# Reshaping a minibinder against a lambda repressor-like domain

The target was a lambda repressor-like DNA-binding domain from Bacillota. Its site was largely helical, combining proline, methionine and tyrosine side chains with polar and charged ones.

Target sequence: MTNTSELEVAIVRAKKTKKEIAKHLGISPMGLYKKINNDTEFKASEISKLVTLLNIEPEERELIFFSQNSDFKSHNTQRTKGA

Starting minibinder, 94 residues: SLKKQIELVDQMVQKAVEAAKKQGGAAKKSYDLSFDLIADQLEKFPGSEELGDVAYEKMKAPEDELPGDPEAEVDEEILAEAEAAIEEKVAQNQ

Computed backbone of the complex, before any changes:
């Protein structure tokens, strides 16, 4: 899942419009809006292009595009989940 | 002027809905293409990014009620009619 708020911050910081971004990804503007708002998912190739186009740092990339995977609920690290 | 621009977005969305209803199973595809036409026209206005966000939000609920057959083909004459109607609304506003 994509963190919509963080992605929109990255877009504004890069001073890009959504239309410009959609063109760079090879998708329609509506397609981009759906992906930003989690109606559909970004493909790996699209994420790679966004990282380059928006100068997204690796830590920010994880926050934006992998928040469900990397920000797994309940901070289980306090429970010493094995390692 | 912002209120007037938001009313323009409403009118453009209504034209997109009307055209999509003529497309049968291709209605969702046509509707998505109509958003792209709307977004293109909105570039002519200050605050075009915010207006695009408004258009997207206004288009979400009607889209859910439209047929979406992935095998259906969009009738391009009907889509061109939608494009002309959307452009006419923009021209009336300028």
């Amino acid at each position: 899942m994509t963190n919509t708020s963080e992605l929109e911050v990255a877009i504004v910081r890069a001073k890009k419009t959504k239309k410009e971004i959609a063109k760079h990804l090879g998708i329609s503007p509506m397609g981009l809006y759906k992906k930003i708002n989690n109606d559909t998912e970004f493909k790996a190739s699209e994420i790679s292009k966004l990282v380059t186009l928006l100068n997204i740092e690796p830590e920010e990339r994880e926050l934006i595009f992998f928040s469900q995977n990397s920000d797994f609920k309940s901070h289980n690290t306090q429970r010493t989940k094995g390692a | 002027s912002l209120k007037k621009q938001i009313e323009l977005v409403d009118q453009m969305v209504q034209k997109a809905v009307e055209a999509a209803k003529k497309q049968g199973g291709a209605a969702k595809k046509s509707y998505d293409l109509s958003f792209d036409l709307i977004a293109d026209q909105l570039e002519k206005f200050p605050g075009s990014e915010e207006l695009g966000d408004v258009a997207y939000e206004k288009m979400k609920a009607p889209e859910d009620e439209l047929p979406g057959d992935p095998e259906a083909e969009v009738d391009e004459e009907i889509l061109a009619e939608a494009e002309a109607a959307i452009e006419e609304k923009v021209a009336q506003n300028q």

Nothing was assayed: all structures and effects on binding were a model's predictions.

The binder's second and third helices faced target Pro29, Met30 and Tyr33, along with nearby Lys18, Lys19 and Lys34. A script made each mutant from the best design so far, called the incumbent.

## 1. Glutamate 43 to aspartate, tyrosine 56 to isoleucine

With these changes, the mutant was predicted to bind more loosely than the incumbent. Binder Glu43 had formed a salt bridge with target Lys19, while Tyr56 lay against target Met30, Tyr33 and Asn37. The mutant could not be placed reliably. Either the shorter acid or the loss of the ring could have been responsible.

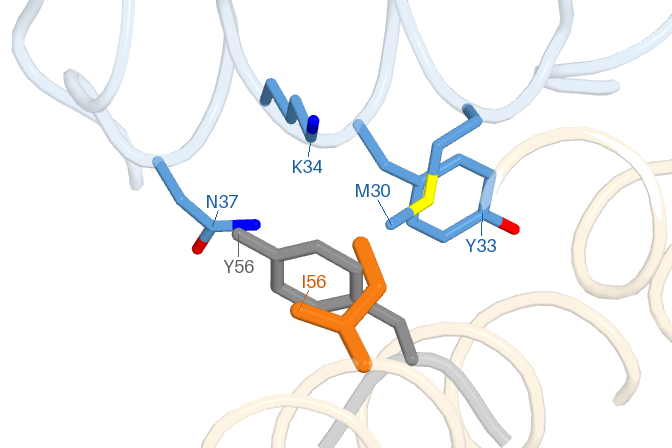
Tyrosine 56 to isoleucine, with the old side chain in gray, the new one in orange, and target Met30, Tyr33, Lys34 and Asn37 in blue. The close-ups each come from a single predicted structure, whose polar contacts are dashed; only those that persist from model to model count as bonds in the text.

## 2. Serine 30 to alanine

Benchmarked against the incumbent, this mutant ranked about equally for predicted binding. Neither side chain made steady contact with the target, which probably explained the tie. Ties were not carried forward.

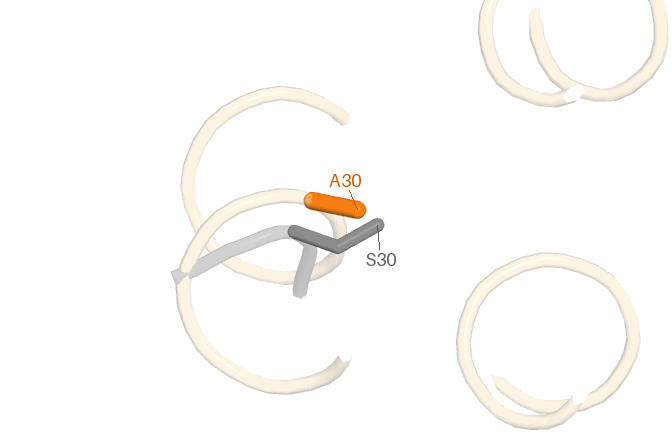
Serine 30 to alanine, with no target residue near enough to draw.

## 3. Aspartate 53 to methionine

The model's guess was that this change left binding about the same. Binder Asp53 had paired with target Lys18 and hydrogen-bonded to Tyr33, but sat near the like charge of Glu8. Methionine instead rested against target Tyr33 and Asn37. Elsewhere, binder Tyr56 and Lys60 gained polar contacts with target Asp39, while binder Asp32 and Glu43 lost their salt bridges. Gains and losses may have cancelled, and the incumbent stayed.

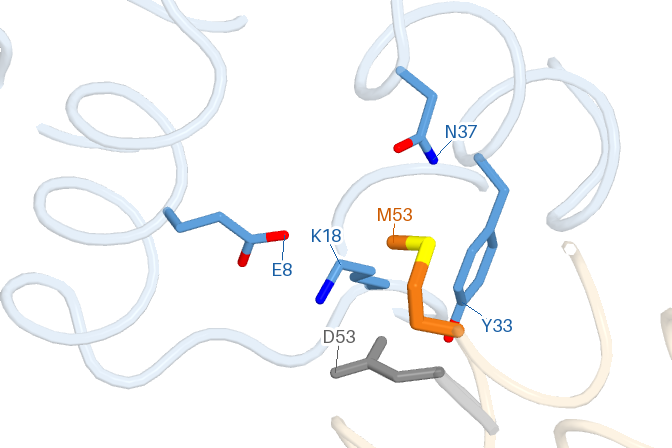
Aspartate 53 to methionine, near target Glu8, Lys18, Tyr33 and Asn37.

## 4. Glutamate 43 to lysine, glutamate 49 to leucine

This mutant was predicted to bind far more loosely. Binder Glu43 had paired with target Lys19, and binder Glu49 had touched target Thr17 and hydrogen-bonded to the Lys18 backbone. No dependable complex emerged. Lysine would turn an attraction into a repulsion, and leucine's side chain cannot hydrogen-bond, so either change could have hurt.

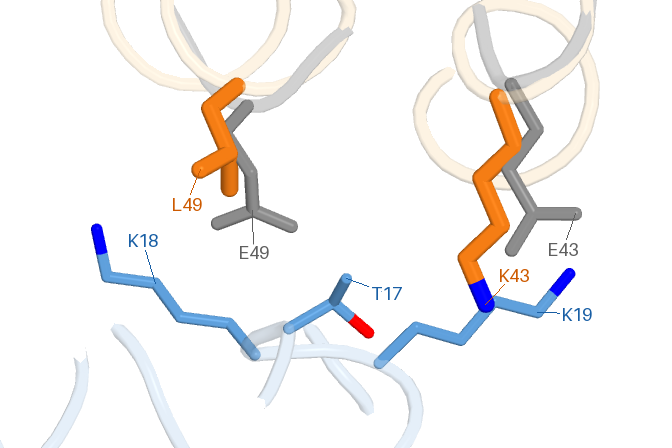
Glutamate 43 to lysine and glutamate 49 to leucine, overlaid on the earlier pose beside target Thr17, Lys18 and Lys19.

## 5. Phenylalanine 35 to leucine

Against the incumbent, this mutant ranked far lower for predicted binding. Binder Phe35, on the second helix, had covered the hydrophobic patch of target Pro29, Met30 and Tyr33. With leucine, the binder's placement became uncertain. Since leucine is also hydrophobic, the patch seemed to need the breadth or flatness of a ring.

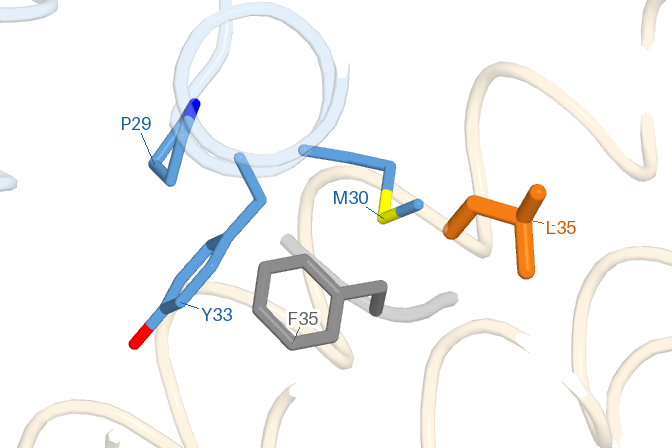
Phenylalanine 35 to leucine, facing target Pro29, Met30 and Tyr33.

## 6. Aspartate 36 to leucine, glutamate 49 to asparagine

The model's guess was that these changes weakened binding. Binder Asp36 had touched target Pro29 and hydrogen-bonded to the Met30 backbone, while binder Glu49 bonded to the target's Lys18 backbone. The mutant had no trustworthy placement. Leucine could not supply the first bond and asparagine may have been too short for the second, but their effects were not separated.

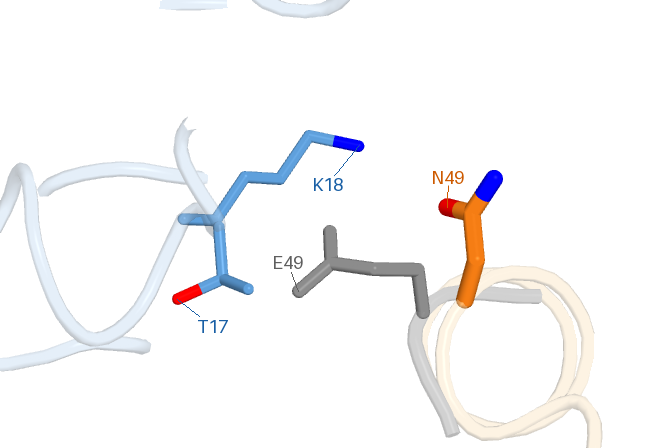
Glutamate 49 to asparagine, overlaid on the earlier pose beside target Thr17 and Lys18.

## 7. Aspartate 32 to serine

With serine here, the binder was predicted to hold the target far more loosely. Binder Asp32 had leaned on target Met30 and formed a salt bridge with Lys34. The model could not settle on a complex for the mutant. Serine is smaller and neutral, so lost reach or lost charge may have mattered.

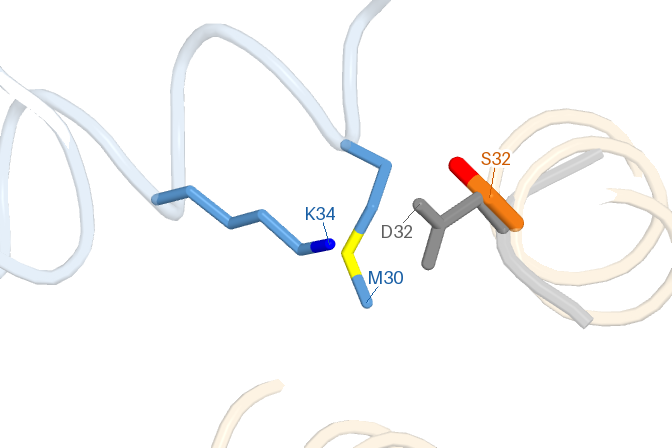
Aspartate 32 to serine, overlaid on the earlier pose beside target Met30 and Lys34.

## 8. Phenylalanine 35 to alanine

Compared with the incumbent, this mutant ranked lower for computed binding. Alanine removed the ring that had covered target Pro29, Met30 and Tyr33, and no reliable arrangement was found. Lost packing was the likely cause, although the contacts did not explain why alanine cost less than leucine.

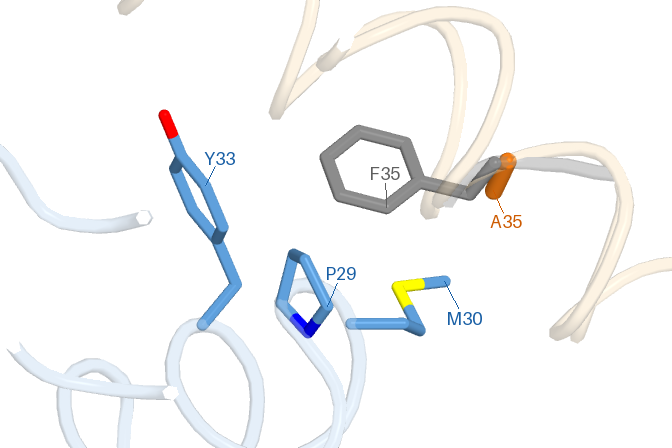
Phenylalanine 35 to alanine, overlaid on the earlier pose beside target Pro29, Met30 and Tyr33.

## 9. Tyrosine 56 to phenylalanine, glutamate 63 to aspartate

The prediction was that these changes left binding essentially unchanged. Binder Phe56 kept the ring's contacts with target Met30, Tyr33 and Asn37, while the shorter Asp63 lost the salt bridge to target Lys34. Neither the hydroxyl nor that bridge appeared essential in this setting. The starting design remained the incumbent.

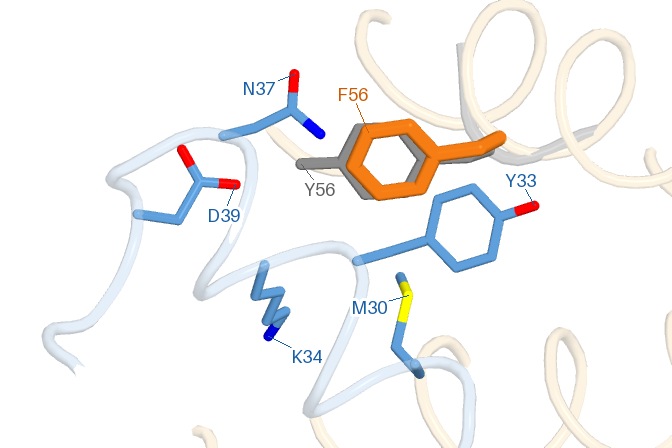
Tyrosine 56 to phenylalanine, among target Met30, Tyr33, Lys34, Asn37 and Asp39.

## 10. Phenylalanine 35 to isoleucine, tyrosine 56 to glutamate

This mutant was modelled as binding far more loosely. Both binder rings had lain against target Met30 and Tyr33, and without them the binder could not be positioned with confidence. A branched side chain and an acid were probably poor cover for that hydrophobic surface, though the blame could not be divided.

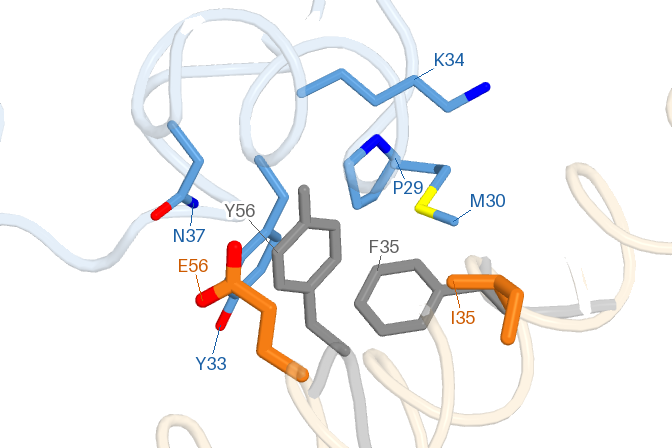
Phenylalanine 35 to isoleucine and tyrosine 56 to glutamate, overlaid on the earlier pose beside target Pro29, Met30, Tyr33, Lys34 and Asn37.

## 11. Alanine 39 to tyrosine

Benchmarked against the incumbent, this mutant ranked higher for predicted binding. Binder Ala39, a helical turn from Phe35, had made no lasting target contact. Tyrosine reached target Lys19, Pro29 and Tyr33 and hydrogen-bonded to the Lys19 backbone. Binder Tyr56 also gained a hydrogen bond to target Asp39. The new side chain apparently filled unused space beside the patch, offering both a ring and a polar tip. This mutant became the incumbent.

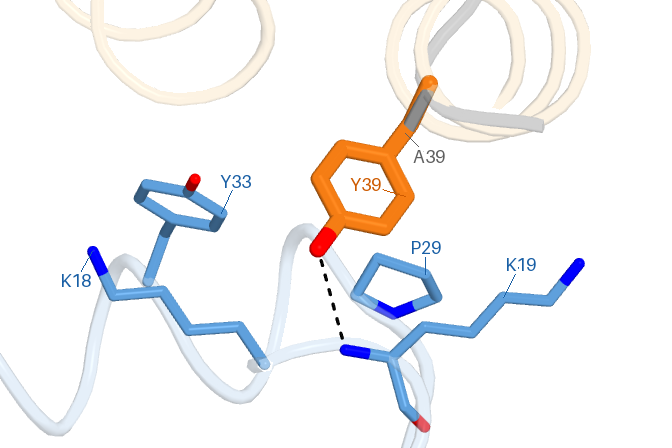
Alanine 39 to tyrosine, near target Lys18, Lys19, Pro29 and Tyr33.

## 12. Phenylalanine 35 to tyrosine

With this change, the binder was expected to bind more loosely. The ring still met target Pro29, Met30 and Tyr33, and binder Glu49 gained a salt bridge with target Lys18. However, binder Tyr39 lost contact with target Tyr33, binder Asp40 with target Lys19, and binder Tyr56 with target Asp39. Accommodating the hydroxyl may have shifted the surrounding interface.

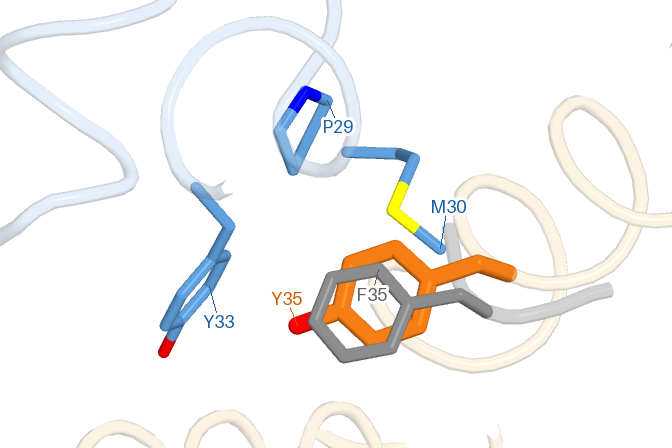
Phenylalanine 35 to tyrosine, facing target Pro29, Met30 and Tyr33.

## 13. Aspartate 36 to phenylalanine, glycine 52 to phenylalanine

Set against the incumbent, this mutant ranked far lower for predicted binding. Binder Asp36 had hydrogen-bonded to the target's Met30 backbone, and binder Gly52 had only grazed target Tyr33. No convincing complex was produced. Losing the hydrogen bond, or crowding by either ring, could have accounted for the drop.

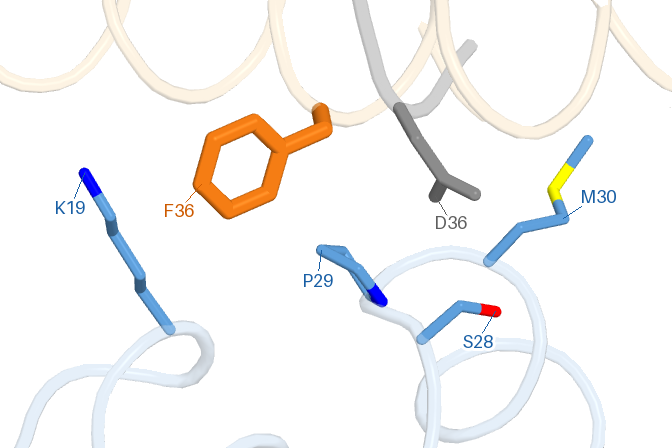
Aspartate 36 to phenylalanine, near target Lys19, Ser28, Pro29 and Met30.

## 14. Aspartate 32 to asparagine, aspartate 36 to glutamate

The model's guess was that these changes greatly weakened binding. Binder Asn32 lost the salt bridge to target Lys34 and merely brushed Met30. Binder Glu36 stayed against target Pro29 but lacked the bond to the Met30 backbone. Binder Tyr39 and Glu49 also lost their hydrogen bonds to the target's backbone. Given the earlier serine result, neutralizing position 32 was a plausible cause, though it was not isolated here.

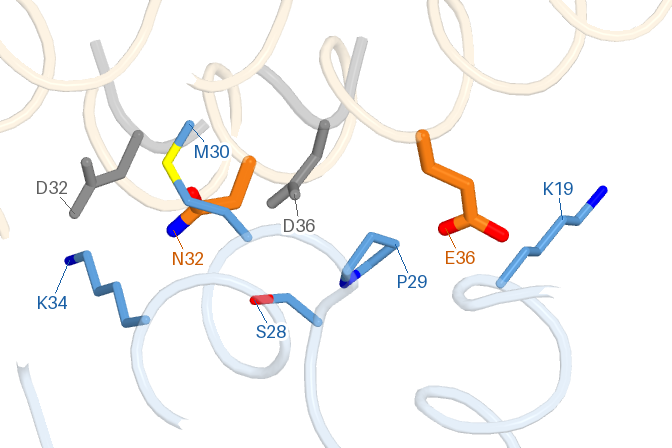
Aspartate 32 to asparagine and aspartate 36 to glutamate, near target Lys19, Ser28, Pro29, Met30 and Lys34.

## 15. Aspartate 36 to glutamate, glycine 52 to leucine

This mutant was predicted to bind far more tightly, and it became the incumbent. The local contacts explained little: binder Glu36 touched target Pro29 without the old backbone bond, and Leu52, like glycine, only grazed target Tyr33.

Elsewhere, binder Tyr31 settled against target Met30, binder Tyr56 reached target Lys34, and binder Asp32 traded its bridge with target Lys34 for a hydrogen bond to Ser28. Binder Tyr39 and Glu43 lost packing against target Pro29 and Lys19, respectively. The helices may have seated differently. Neither change could take sole credit, but the result showed that Glu36, also present in the previous mutant, could be accommodated.

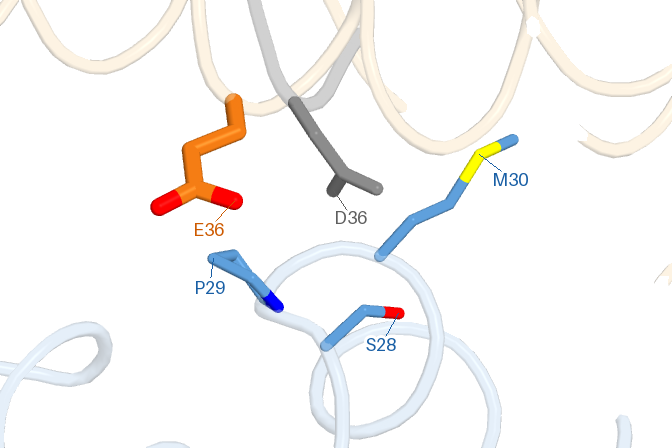
Aspartate 36 to glutamate, beside target Ser28, Pro29 and Met30.

## 16. Glutamate 49 to lysine

Against the new incumbent, this mutant ranked lower for computed binding. Binder Glu49 no longer had a steady target contact, and lysine made none either, yet the bridge from binder Glu43 to target Lys19 disappeared. Charges act at a distance, so a positive charge near the target's lysines may have been unfavorable without touching them.

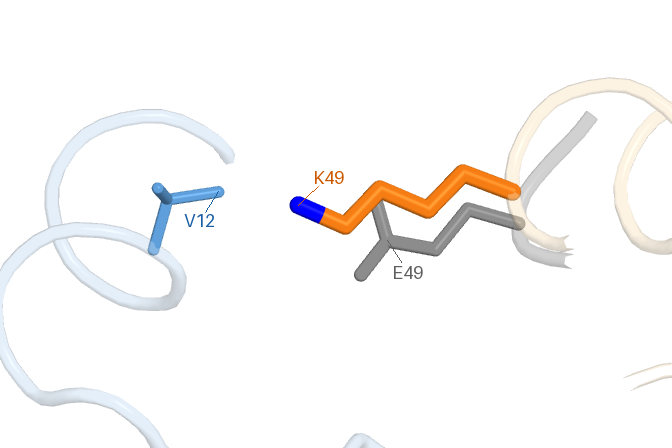
Glutamate 49 to lysine, with target Val12.

## 17. Tyrosine 56 to tryptophan, glutamate 63 to glutamine

The prediction was that these changes weakened binding sharply. Binder Trp56 still covered target Met30, Tyr33, Lys34 and Asn37 but lost the hydrogen bond to Asp39. Binder Gln63 touched target Met30 instead of pairing with Lys34. Links from binder Asp32 to target Ser28 and binder Lys60 to target Asp39 also vanished. Added packing elsewhere and a hydrogen bond from binder Asp53 to target Tyr33 apparently did not compensate. The larger ring, the lost charge, or both could have been responsible.

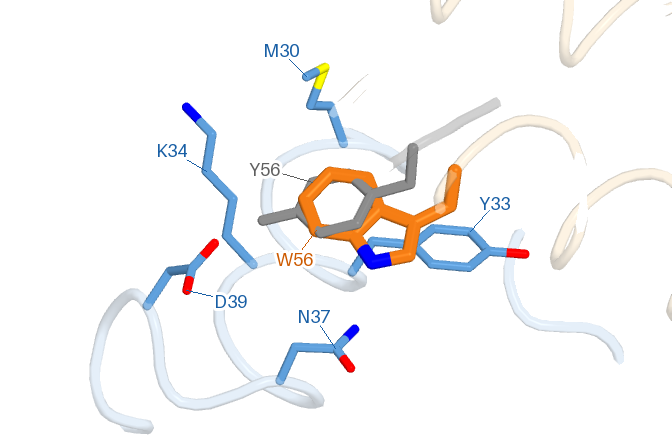
Tyrosine 56 to tryptophan, among target Met30, Tyr33, Lys34, Asn37 and Asp39.

## 18. Lysine 3 to glutamine

This mutant was predicted to bind much like the incumbent and was not kept. Position 3 lay on the binder's first helix, where neither side chain steadily engaged the target, so its charge presumably mattered little.

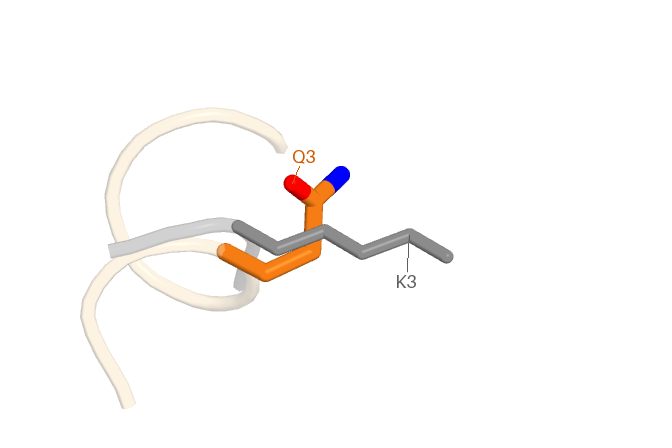
Lysine 3 to glutamine, with no target residue near enough to draw.

## 19. Tyrosine 56 to leucine, lysine 60 to tyrosine

Benchmarked against the incumbent, this mutant ranked far lower for predicted binding. Binder Tyr56 had spanned target Met30, Tyr33, Lys34 and Asn37, and both it and binder Lys60 had engaged target Asp39. The mutant's placement was unresolved. It lacked both the ring at 56 and the charge at 60, and either loss may have contributed.

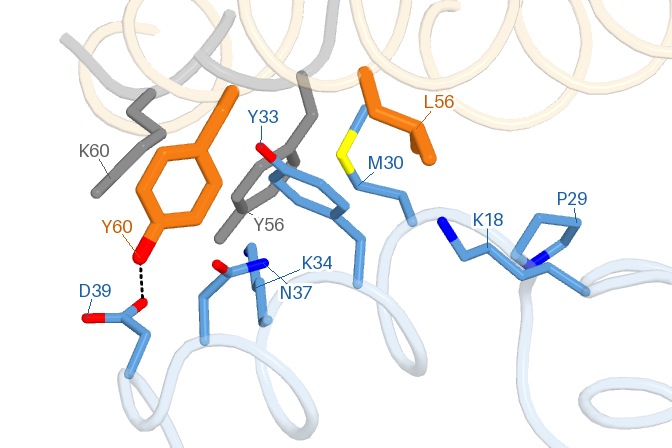
Tyrosine 56 to leucine and lysine 60 to tyrosine, with target residues including Met30, Tyr33, Lys34, Asn37 and Asp39.

## What the target favored

The best design was mutant 15, which carried aspartate 36 to glutamate, alanine 39 to tyrosine and glycine 52 to leucine. Its predicted binding was far better than the starting design's, and its interface was modelled with confidence.

Final sequence: SLKKQIELVDQMVQKAVEAAKKQGGAAKKSYDLSFELIYDQLEKFPGSEELLDVAYEKMKAPEDELPGDPEAEVDEEILAEAEAAIEEKVAQNQ

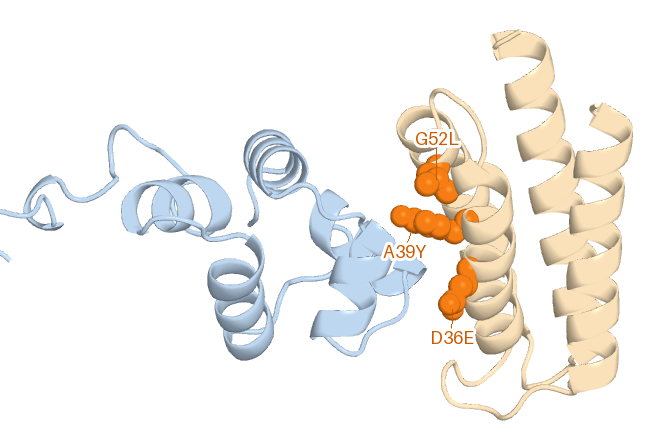
The final complex, with the target in pale blue, the binder in pale orange, and side chains differing from the start as orange spheres.

The predictions favored aromatic cover over and beside target Pro29, Met30 and Tyr33. On the binder, that meant phenylalanine at 35, tyrosine at 39 and tyrosine at 56, where phenylalanine was also tolerated, with Tyr31 adding contact. Binder Glu36 and Leu52 were favored as a pair.

Around this center, the predictions favored complementary polar groups: binder Asp32 near target Ser28, binder Asp40 and Glu43 facing target Lys19, and binder Lys60 facing target Asp39. Binder Asp53 and Glu63 paired with target Lys18 and Lys34, although those bridges had seemed dispensable in the starting design.

The predictions argued against replacing binder Phe35, even with tyrosine, neutralizing Asp32, or turning acids near the target's lysines into lysines. Nonaromatic residues or tryptophan at binder position 56, and hydrophobic residues at 36, also looked best avoided, though each was tried only alongside another change.